Nanobody design against a Streptomycetaceae peptidase inhibitor of family I36

The target, a family I36 peptidase inhibitor (possibly one domain of the full protein): MRIRFGRRTGKLAIVGTLTVAALSLATGGAFAATPPTGAEACPSGNVCLYFNSPNGWGAWEDWSPGQSLSLSDFTFAHWGNGSGYGQTVYDNAASIVNNTGHTVVIESDLGHDDYYDAGYAGSLYSFTYNHDALLYC

The starting binder, a nanobody of 118 residues: QWQLVESGGGLVQAGGSLRLSCTASGFTGSTLVDGWYRQTAGNEREWVAFIFNDGRTRYADSVKGRFTISRDNAKNTVYLQMNSLKPEDTAVYYCATSVWDGGFKKSWGQGTPVTVSS

A model of the two together, with the target as the first chain:
């Protein structure tokens, strides 16, 4: 399913209003959200993937920038709220917080790339939602 | 400027083997991941195999045990050894190289057709 937000082709970026996209949430649709806090907060400078969609967030895993990674090598190793803890990240991530300061790319298990601008917090876009295979950060 | 050139495609009988090559020229950045993709007629392009800078490999379930990706850094060449080929492997095969050079960049070859006949 194509999403009209966030990309040049189907993307008219919701510049400066990421929280507005969260109010347009449809089941399974991509949306921006307020970043999580507390045990679910993503460390400054890192990118984080979460087991659940925003407001559920859940268990998570994070990485510092400058890497290319196979997500099958990782689990959601930070408790967060416990949901998804210890499960593989591969094909199993629903949301992201990009605190790296630059664009992060997730490639799906079918080779499609979704681009996550610096500062994005929200659901994964349709190509990579629960189909995340590679992370370029 | 980069160029990626695939070679080694062709017609082969089911059960046979082919070795695809992808040679990079003009490359000046660090290669992070080399990958092979394929596209069948009327379908979306699909991932086949990756090899990472540290030598680790990953394969799509449909090719595990039959295909092997490898890299010869001295030749700037990535290979895909395809064994036990099936008619379902018929596709145009593309190599791609992803690099971090001040940001994410991805370069694609133009494709090499593979036909597996029964």
């Amino acid at each position: 399913m194509r999403i009209r937000f966030g990309r040049r082709t189907g993307k008219l970026a919701i510049v400066g209003t990421l929280t507005v996209a969260a109010l347009s949430l449809a089941t399974g649709g991509a949306f921006a959200a307020t970043p999580p806090t507390g045990a679910e907060a993503c460390p400054s400078g890192n990118v984080c993937l979460y087991f659940n969609s925003p407001n559920g967030w859940g268990a998570w895993e994070d990485w510092s920038p400058g890497q290319s990674l196979s997500l099958s090598d990782f689990t959601f190793a930070h408790w967060g709220n416990g949901s998804g803890y210890g499960q593989t990240v591969y094909d199993n991530a629903a949301s992201i917080v990009n605190n790296t300061g630059h664009t992060v790319v997730i490639e799906s298990d079918l080779g499609h790339d979704d681009y996550y601008d610096a500062g994005y917090a929200g659901s994964l876009y349709s190509f990579t939602y629960n189909h995340d295979a590679l992370l370029y950060c | 400027q980069w160029q990626l050139v695939e070679s080694g495609g062709g017609l082969v009988q089911a059960g046979g083997s082919l070795r695809l090559s992808c040679t990079a020229s003009g490359f000046t950045g660090s290669t992070l991941v080399d990958g092979w993709y394929r596209q069948t007629a009327g379908n979306e392009r699909e991932w086949v195999a990756f090899i990472f800078n540290d030598g680790r490999t990953r394969y799509a379930d449909s090719v595990k045990g039959r295909f092997t990706i490898s890299r010869d850094n001295a030749k700037n060449t990535v290979y895909l050894q395809m064994n036990s080929l099936k008619p379902e492997d018929t596709a145009v095969y593309y190599c791609a190289t992803s690099v971090w050079d001040g940001g994410f960049k991805k370069s694609w070859g133009q494709g090499t057709p593979v036909t597996v006949s029964s």

The site is largely a surface of target strands, with hydrophobic side chains (Leu69, Val105, Tyr115, Leu134, Tyr136) alongside serines and acids (Asp73, Glu107, Asp113). At the start, the binder's CDR2 lies against target Ser68 to Asp73 and Leu134, CDR1 meets Tyr136, and CDR3 covers Val105, Tyr115 and Tyr136. The binder's framework reaches the target loop at Asp109 and Leu110. Numbering runs sequentially along each chain and follows no antibody scheme.

All structures and effects here are computed rather than measured, resting on how a prediction model rates the interface. Each round makes one replacement in the working design, the best design so far.

1. Arg58Lys, in CDR2, leaves predicted binding about the same. Lysine keeps the arginine's contact with target Ser70 and its salt bridge to Asp73, but gives up the hydrogen bonds to Ser70 and Ser72. Binder Glu44 also loses its hydrogen bond to target His112. The charge pair may matter more than these bonds do. The working design keeps Arg58.

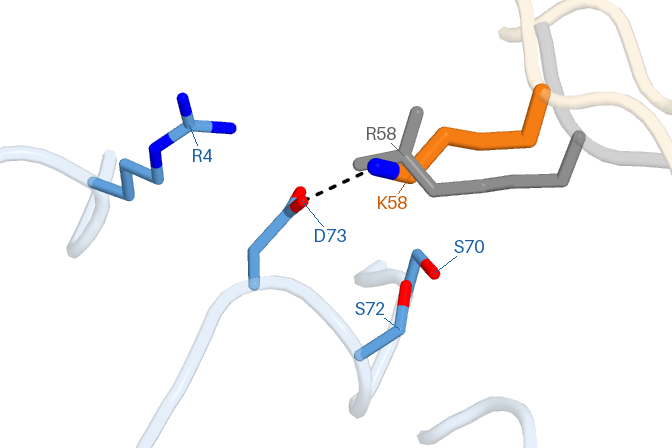
Arg58Lys, with the old side chain in gray, the new one in orange, and target residues including Ser70, Ser72 and Asp73 in blue. Here and below, any dashes link polar atoms that lie close in one sampled model; the text counts only contacts that most of the models share.

2. Phe50Asn, in CDR2, is predicted to strengthen binding. The phenylalanine rests against target Leu134, which the smaller asparagine only grazes. Binder Trp47 loses contact with target Asp109, and binder Arg58 loses its bonds to target Ser72 and Asp73. These losses do not explain the gain, though the ring may be an awkward fit here. Asn50 enters the working design.

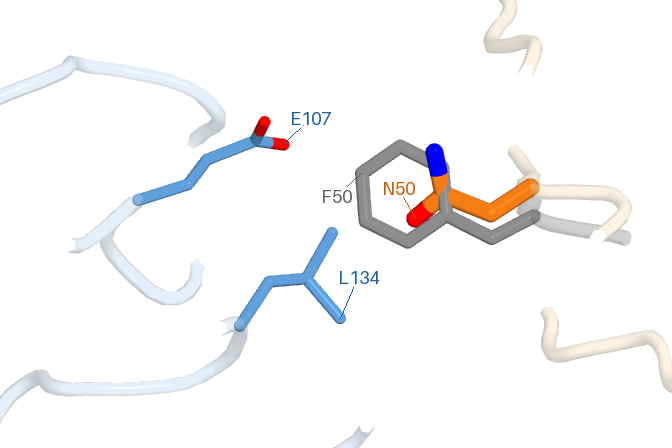
Phe50Asn beside target Glu107 and Leu134.

3. Phe104Leu, in CDR3, makes the design far less likely to bind, by the model. The phenylalanine sits on the hydrophobic patch of target Val105, Tyr115 and Tyr136, whereas the leucine variant cannot be placed with confidence. Leucine is also hydrophobic, so the ring's size and flat face probably matter. Phe104 stays.

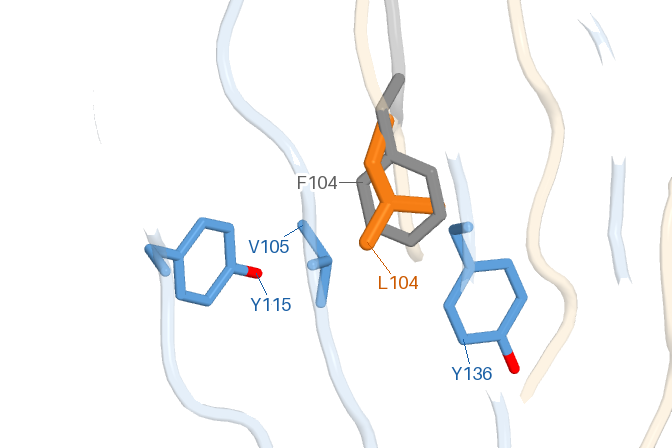
Phe104Leu laid onto the earlier design's pose, with target Val105, Tyr115 and Tyr136.

4. Phe52Arg, in CDR2, is predicted to weaken binding greatly. The ring lies along target Ser68, Leu69 and Ser70 and against Leu134. With arginine, the model finds no reliable arrangement of the complex. A charged group may be costly to bury against these leucines, even with target Asp73 nearby. The replacement is dropped.

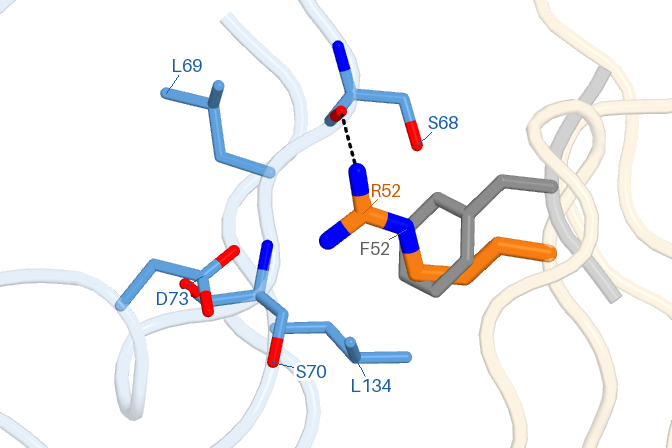
Phe52Arg with target Ser68, Leu69, Ser70, Asp73 and Leu134.

5. With Phe52Val, the design is much less likely to bind, by the model, and its placement is again uncertain. Valine is nonpolar, but short and branched, and probably cannot span from the target's Ser68 to Ser70 strand across to Leu134. Charge is therefore unlikely to be the whole explanation for the previous round. Phe52 remains.

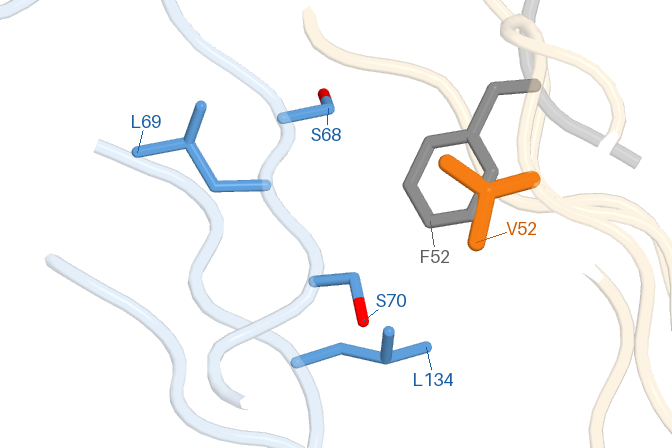
Phe52Val with target Ser68, Leu69, Ser70 and Leu134.

6. Val33Gly, in CDR1, weakens predicted binding. Valine leans on target Tyr136, while glycine has no side chain and makes no consistent contact. The cost plausibly comes from that lost packing, and perhaps from a looser loop. The working design retains Val33.

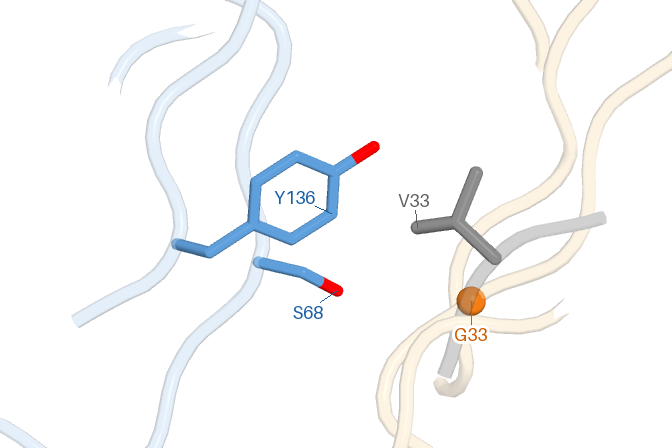
Val33Gly near target Ser68 and Tyr136.

7. Phe52Met is predicted to weaken binding, though less severely than arginine or valine. Methionine still touches target Leu69 and Ser70 but misses Ser68 and Leu134. A long nonpolar chain seems to stand in for part of the ring, which a short or charged one cannot do. Phe52 is kept.

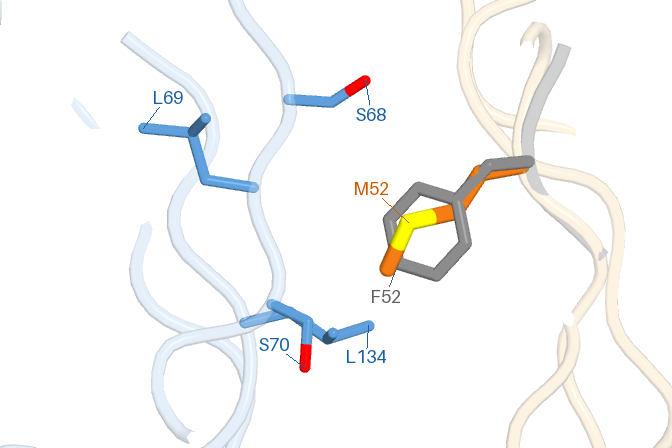
Phe52Met with target Ser68, Leu69, Ser70 and Leu134.

8. Phe104Ile leaves the design far less likely to bind, by the model. No dependable pose emerges to show what replaces the ring against target Val105, Tyr115 and Tyr136. As with leucine, a branched aliphatic group appears to be a poor match for the tyrosines. The working design is unchanged.

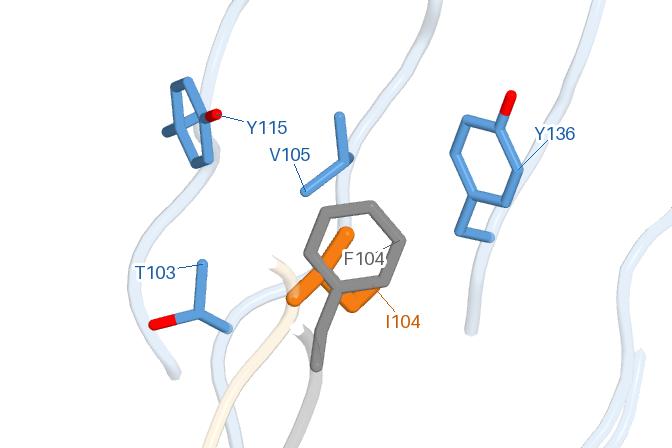
Phe104Ile with target Thr103, Val105, Tyr115 and Tyr136.

9. Arg58Lys, now made alongside Asn50, is predicted to strengthen binding. In this background the arginine lies against target Leu134 and has no salt bridge. Lysine returns to target Ser70 and restores the bridge to Asp73, and binder Arg56 gains a hydrogen bond to the backbone of target Ser68. This probably explains the difference from round 1, where arginine already supplies the charge pair. Lys58 joins the working design.

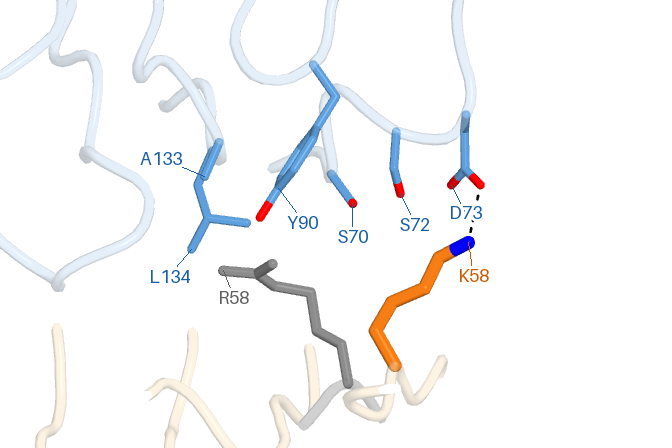
Arg58Lys among target Ser70, Ser72, Asp73, Tyr90, Ala133 and Leu134.

10. Phe104Thr sharply weakens predicted binding. The ring at this stage contacts target Asp113 as well as Val105, Tyr115 and Tyr136, and with threonine the model cannot settle on a pose. Small and partly polar, threonine presumably leaves much of that patch uncovered. Phe104 stays in place.

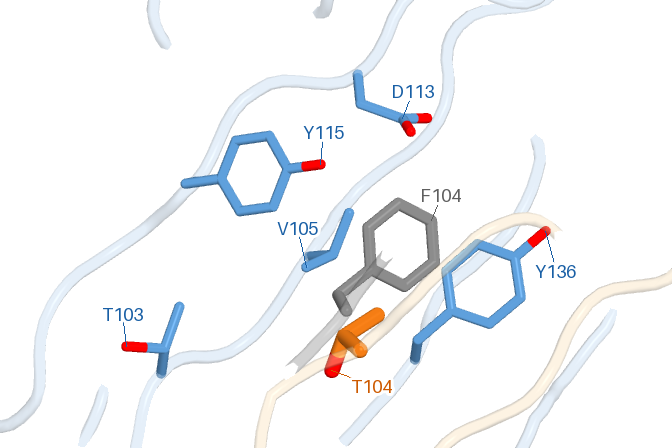
Phe104Thr with target Thr103, Val105, Asp113, Tyr115 and Tyr136.

11. Lys58Gln makes binding much less likely, by the model. Glutamine forms hydrogen bonds to target Ser70 and Ser72, and binder Trp100 picks up a contact with target Tyr136, but the salt bridge to Asp73 is gone. Together with rounds 1 and 9, this suggests that position 58 needs a positive charge that reaches an acid, and that neutral hydrogen bonds are no substitute. Lys58 is retained.

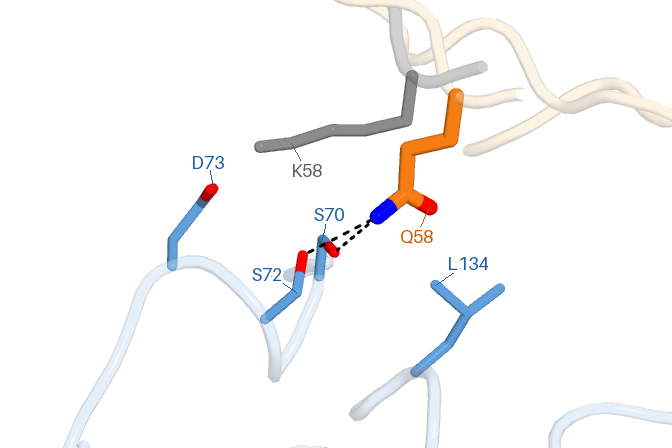
Lys58Gln with target Ser70, Ser72, Asp73 and Leu134.

12. Asn50Met is predicted to strengthen binding. Where asparagine only brushes target Leu134, methionine lies against Asp109, and the binder shifts on the target. Binder Leu32 moves from target Tyr136 to Ser68, Leu69 and Leu134. Binder Val33 also leaves Tyr136, and binder Tyr37 loses its hydrogen bond to target Glu107. The flexible, uncharged side chain may permit a better overall seating, so the gain need not come from its own contact alone. Met50 is carried forward.

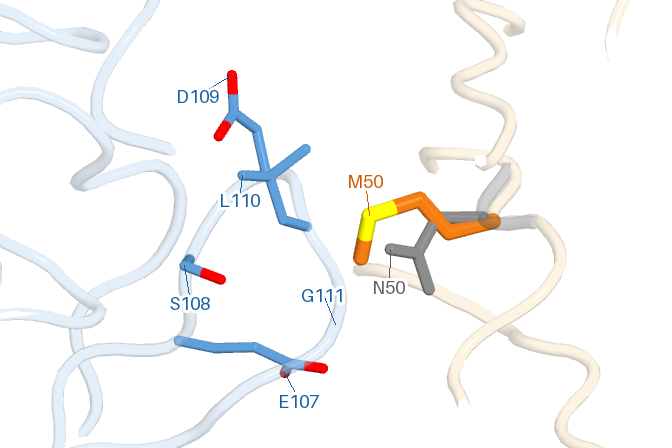
Asn50Met, with the old binder laid onto the new pose, beside target Glu107, Ser108, Asp109, Leu110 and Gly111.

13. After Ser98Ile, in CDR3, the design is far less likely to bind, by the model. Serine hydrogen-bonds to target Glu107 while fitting against Tyr136, and the isoleucine variant has no trustworthy pose. Isoleucine both removes the hydroxyl and adds bulk beside an acid, and either could be responsible. Ser98 remains.

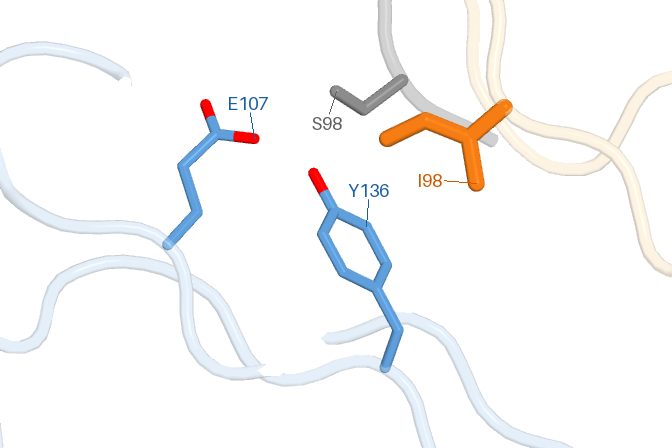
Ser98Ile with target Glu107 and Tyr136.

14. Arg56Gly, in CDR2, is predicted to weaken binding by a large margin. In the working design, arginine hydrogen-bonds to target Ser72 and Tyr90, whereas glycine holds no lasting contact. The binder moves, its Leu32 coming off target Leu69 and Leu134 and its Tyr37 losing a hydrogen bond to the backbone of target Gly111. The long polar side chain seems to anchor the pose, though glycine's flexibility may also contribute. Arg56 is kept.

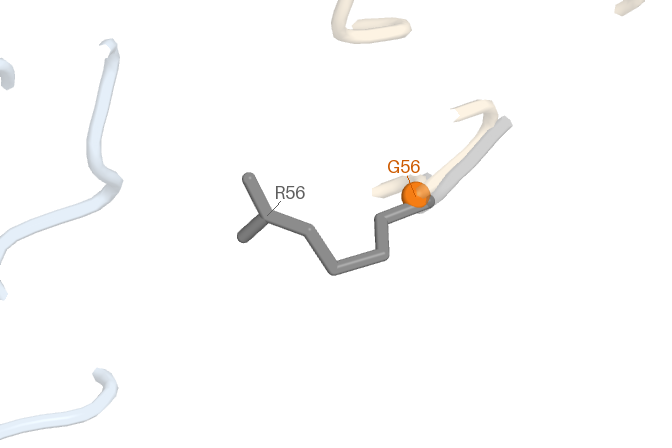
Arg56Gly, with the old binder laid onto the new pose and no target residue near enough to draw.

15. Met50Arg greatly weakens predicted binding. Arginine trades methionine's contact with target Asp109 for a salt bridge to Glu107, a hydrogen bond to the Ser108 backbone and packing on Leu134. Meanwhile binder Leu32 slips from target Leu69 and Leu134 back to Tyr136, and binder Tyr37 loses its bond to target Gly111. The attractive local contacts apparently do not repay those losses or the cost of burying a large charged group. Met50 stays.

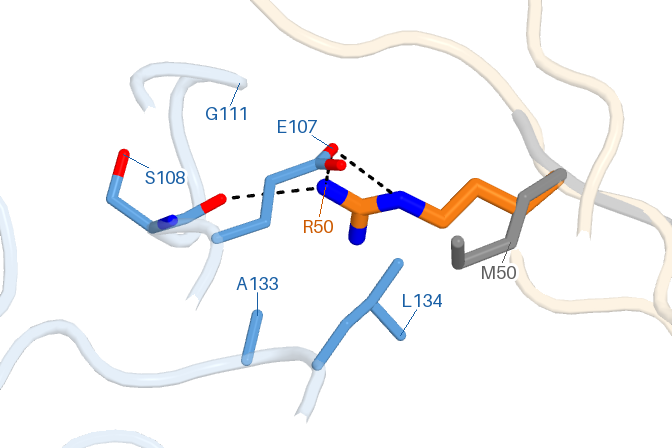
Met50Arg, with the old binder laid onto the new pose, among target Glu107, Ser108, Gly111, Ala133 and Leu134.

16. Trp100Phe, in CDR3, makes the design more likely to bind, by the model. Phenylalanine keeps tryptophan's contacts with target Gly66, Tyr136 and Cys137 and adds Gln67 and Ser68. Binder Arg56 also settles against target Tyr90. The smaller ring probably fits more closely against these strands. Phe100 becomes part of the working design.

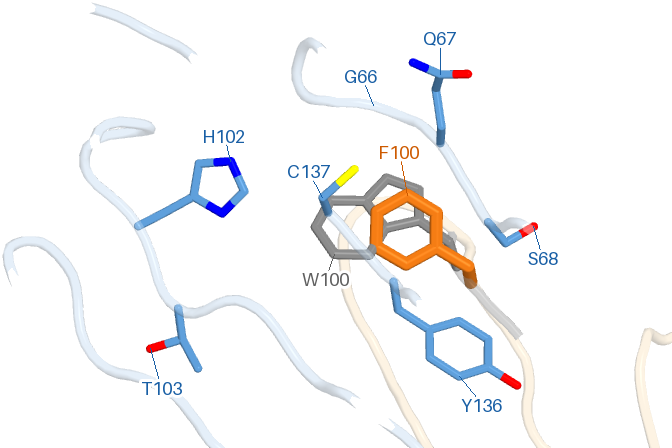
Trp100Phe with target residues including Gly66, Gln67, Ser68, Tyr136 and Cys137.

17. Phe100Met is predicted to weaken binding severely. The ring bridges the target's Gly66 to Ser68 stretch and its Tyr136 and Cys137, and with methionine the complex is no longer modelled with confidence. Since tryptophan and phenylalanine both sit here, a rigid aromatic face seems to matter more than nonpolar character alone. Phe100 is retained.

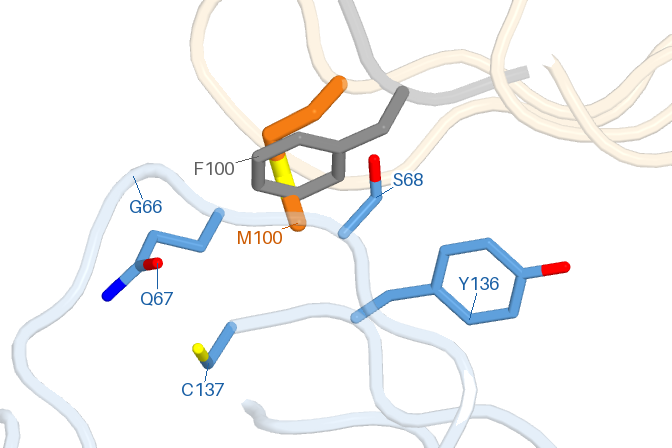
Phe100Met with target Gly66, Gln67, Ser68, Tyr136 and Cys137.

The best design overall is the one from round 16: QWQLVESGGGLVQAGGSLRLSCTASGFTGSTLVDGWYRQTAGNEREWVAMIFNDGRTKYADSVKGRFTISRDNAKNTVYLQMNSLKPEDTAVYYCATSVFDGGFKKSWGQGTPVTVSS

It differs from the start by Phe50Met (reached through asparagine), Arg58Lys and Trp100Phe. By the model, it is far more likely to bind than the starting design, and its interface is predicted with confidence.

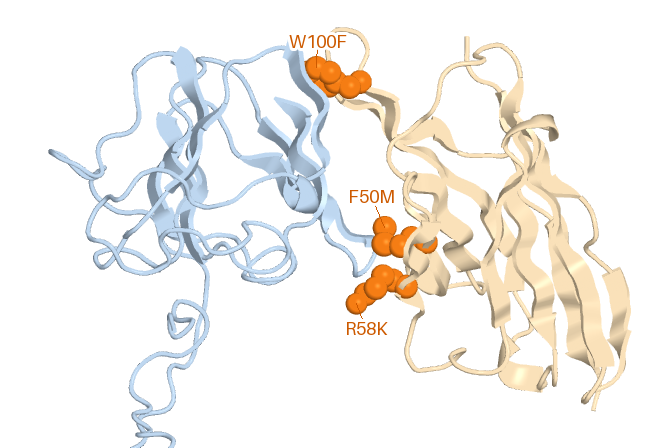
The whole final complex, with the target in pale blue, the binder in pale orange and the side chains that differ from the start as orange spheres.

The predictions favor phenylalanine at binder positions 52, 100 and 104. Phe104 covers target Val105, Asp113, Tyr115 and Tyr136, and Phe100 links Gly66 to Ser68 with Tyr136 and Cys137. Phe52 ends up against target Asp109, Ala133 and Leu134, although its replacements all precede the shift in pose. Every non-aromatic residue tried at these positions weakens predicted binding. In CDR1, valine is favored over glycine at position 33, and in the final pose it joins binder Leu32 on target Leu134.

Around this packing, the model prefers lysine at binder position 58, paired with a target acid (Asp73 earlier, Asp109 in the final pose). It also favors arginine at 56, reaching target Tyr90, and a small hydroxyl side chain at 98, bonded to target Glu107. Position 50 does best with flexible, uncharged methionine. Binder Lys106 pairs with target Glu107 and Asp113, and framework Tyr37 and Trp47 meet the target around Gly111, but no round tests these residues.

The changes to avoid, on these predictions, are removing any of the three rings, neutralizing position 58, placing glycine at 33 or 56, adding hydrophobic bulk at 98, and putting arginine at 50, even though it forms a new salt bridge there.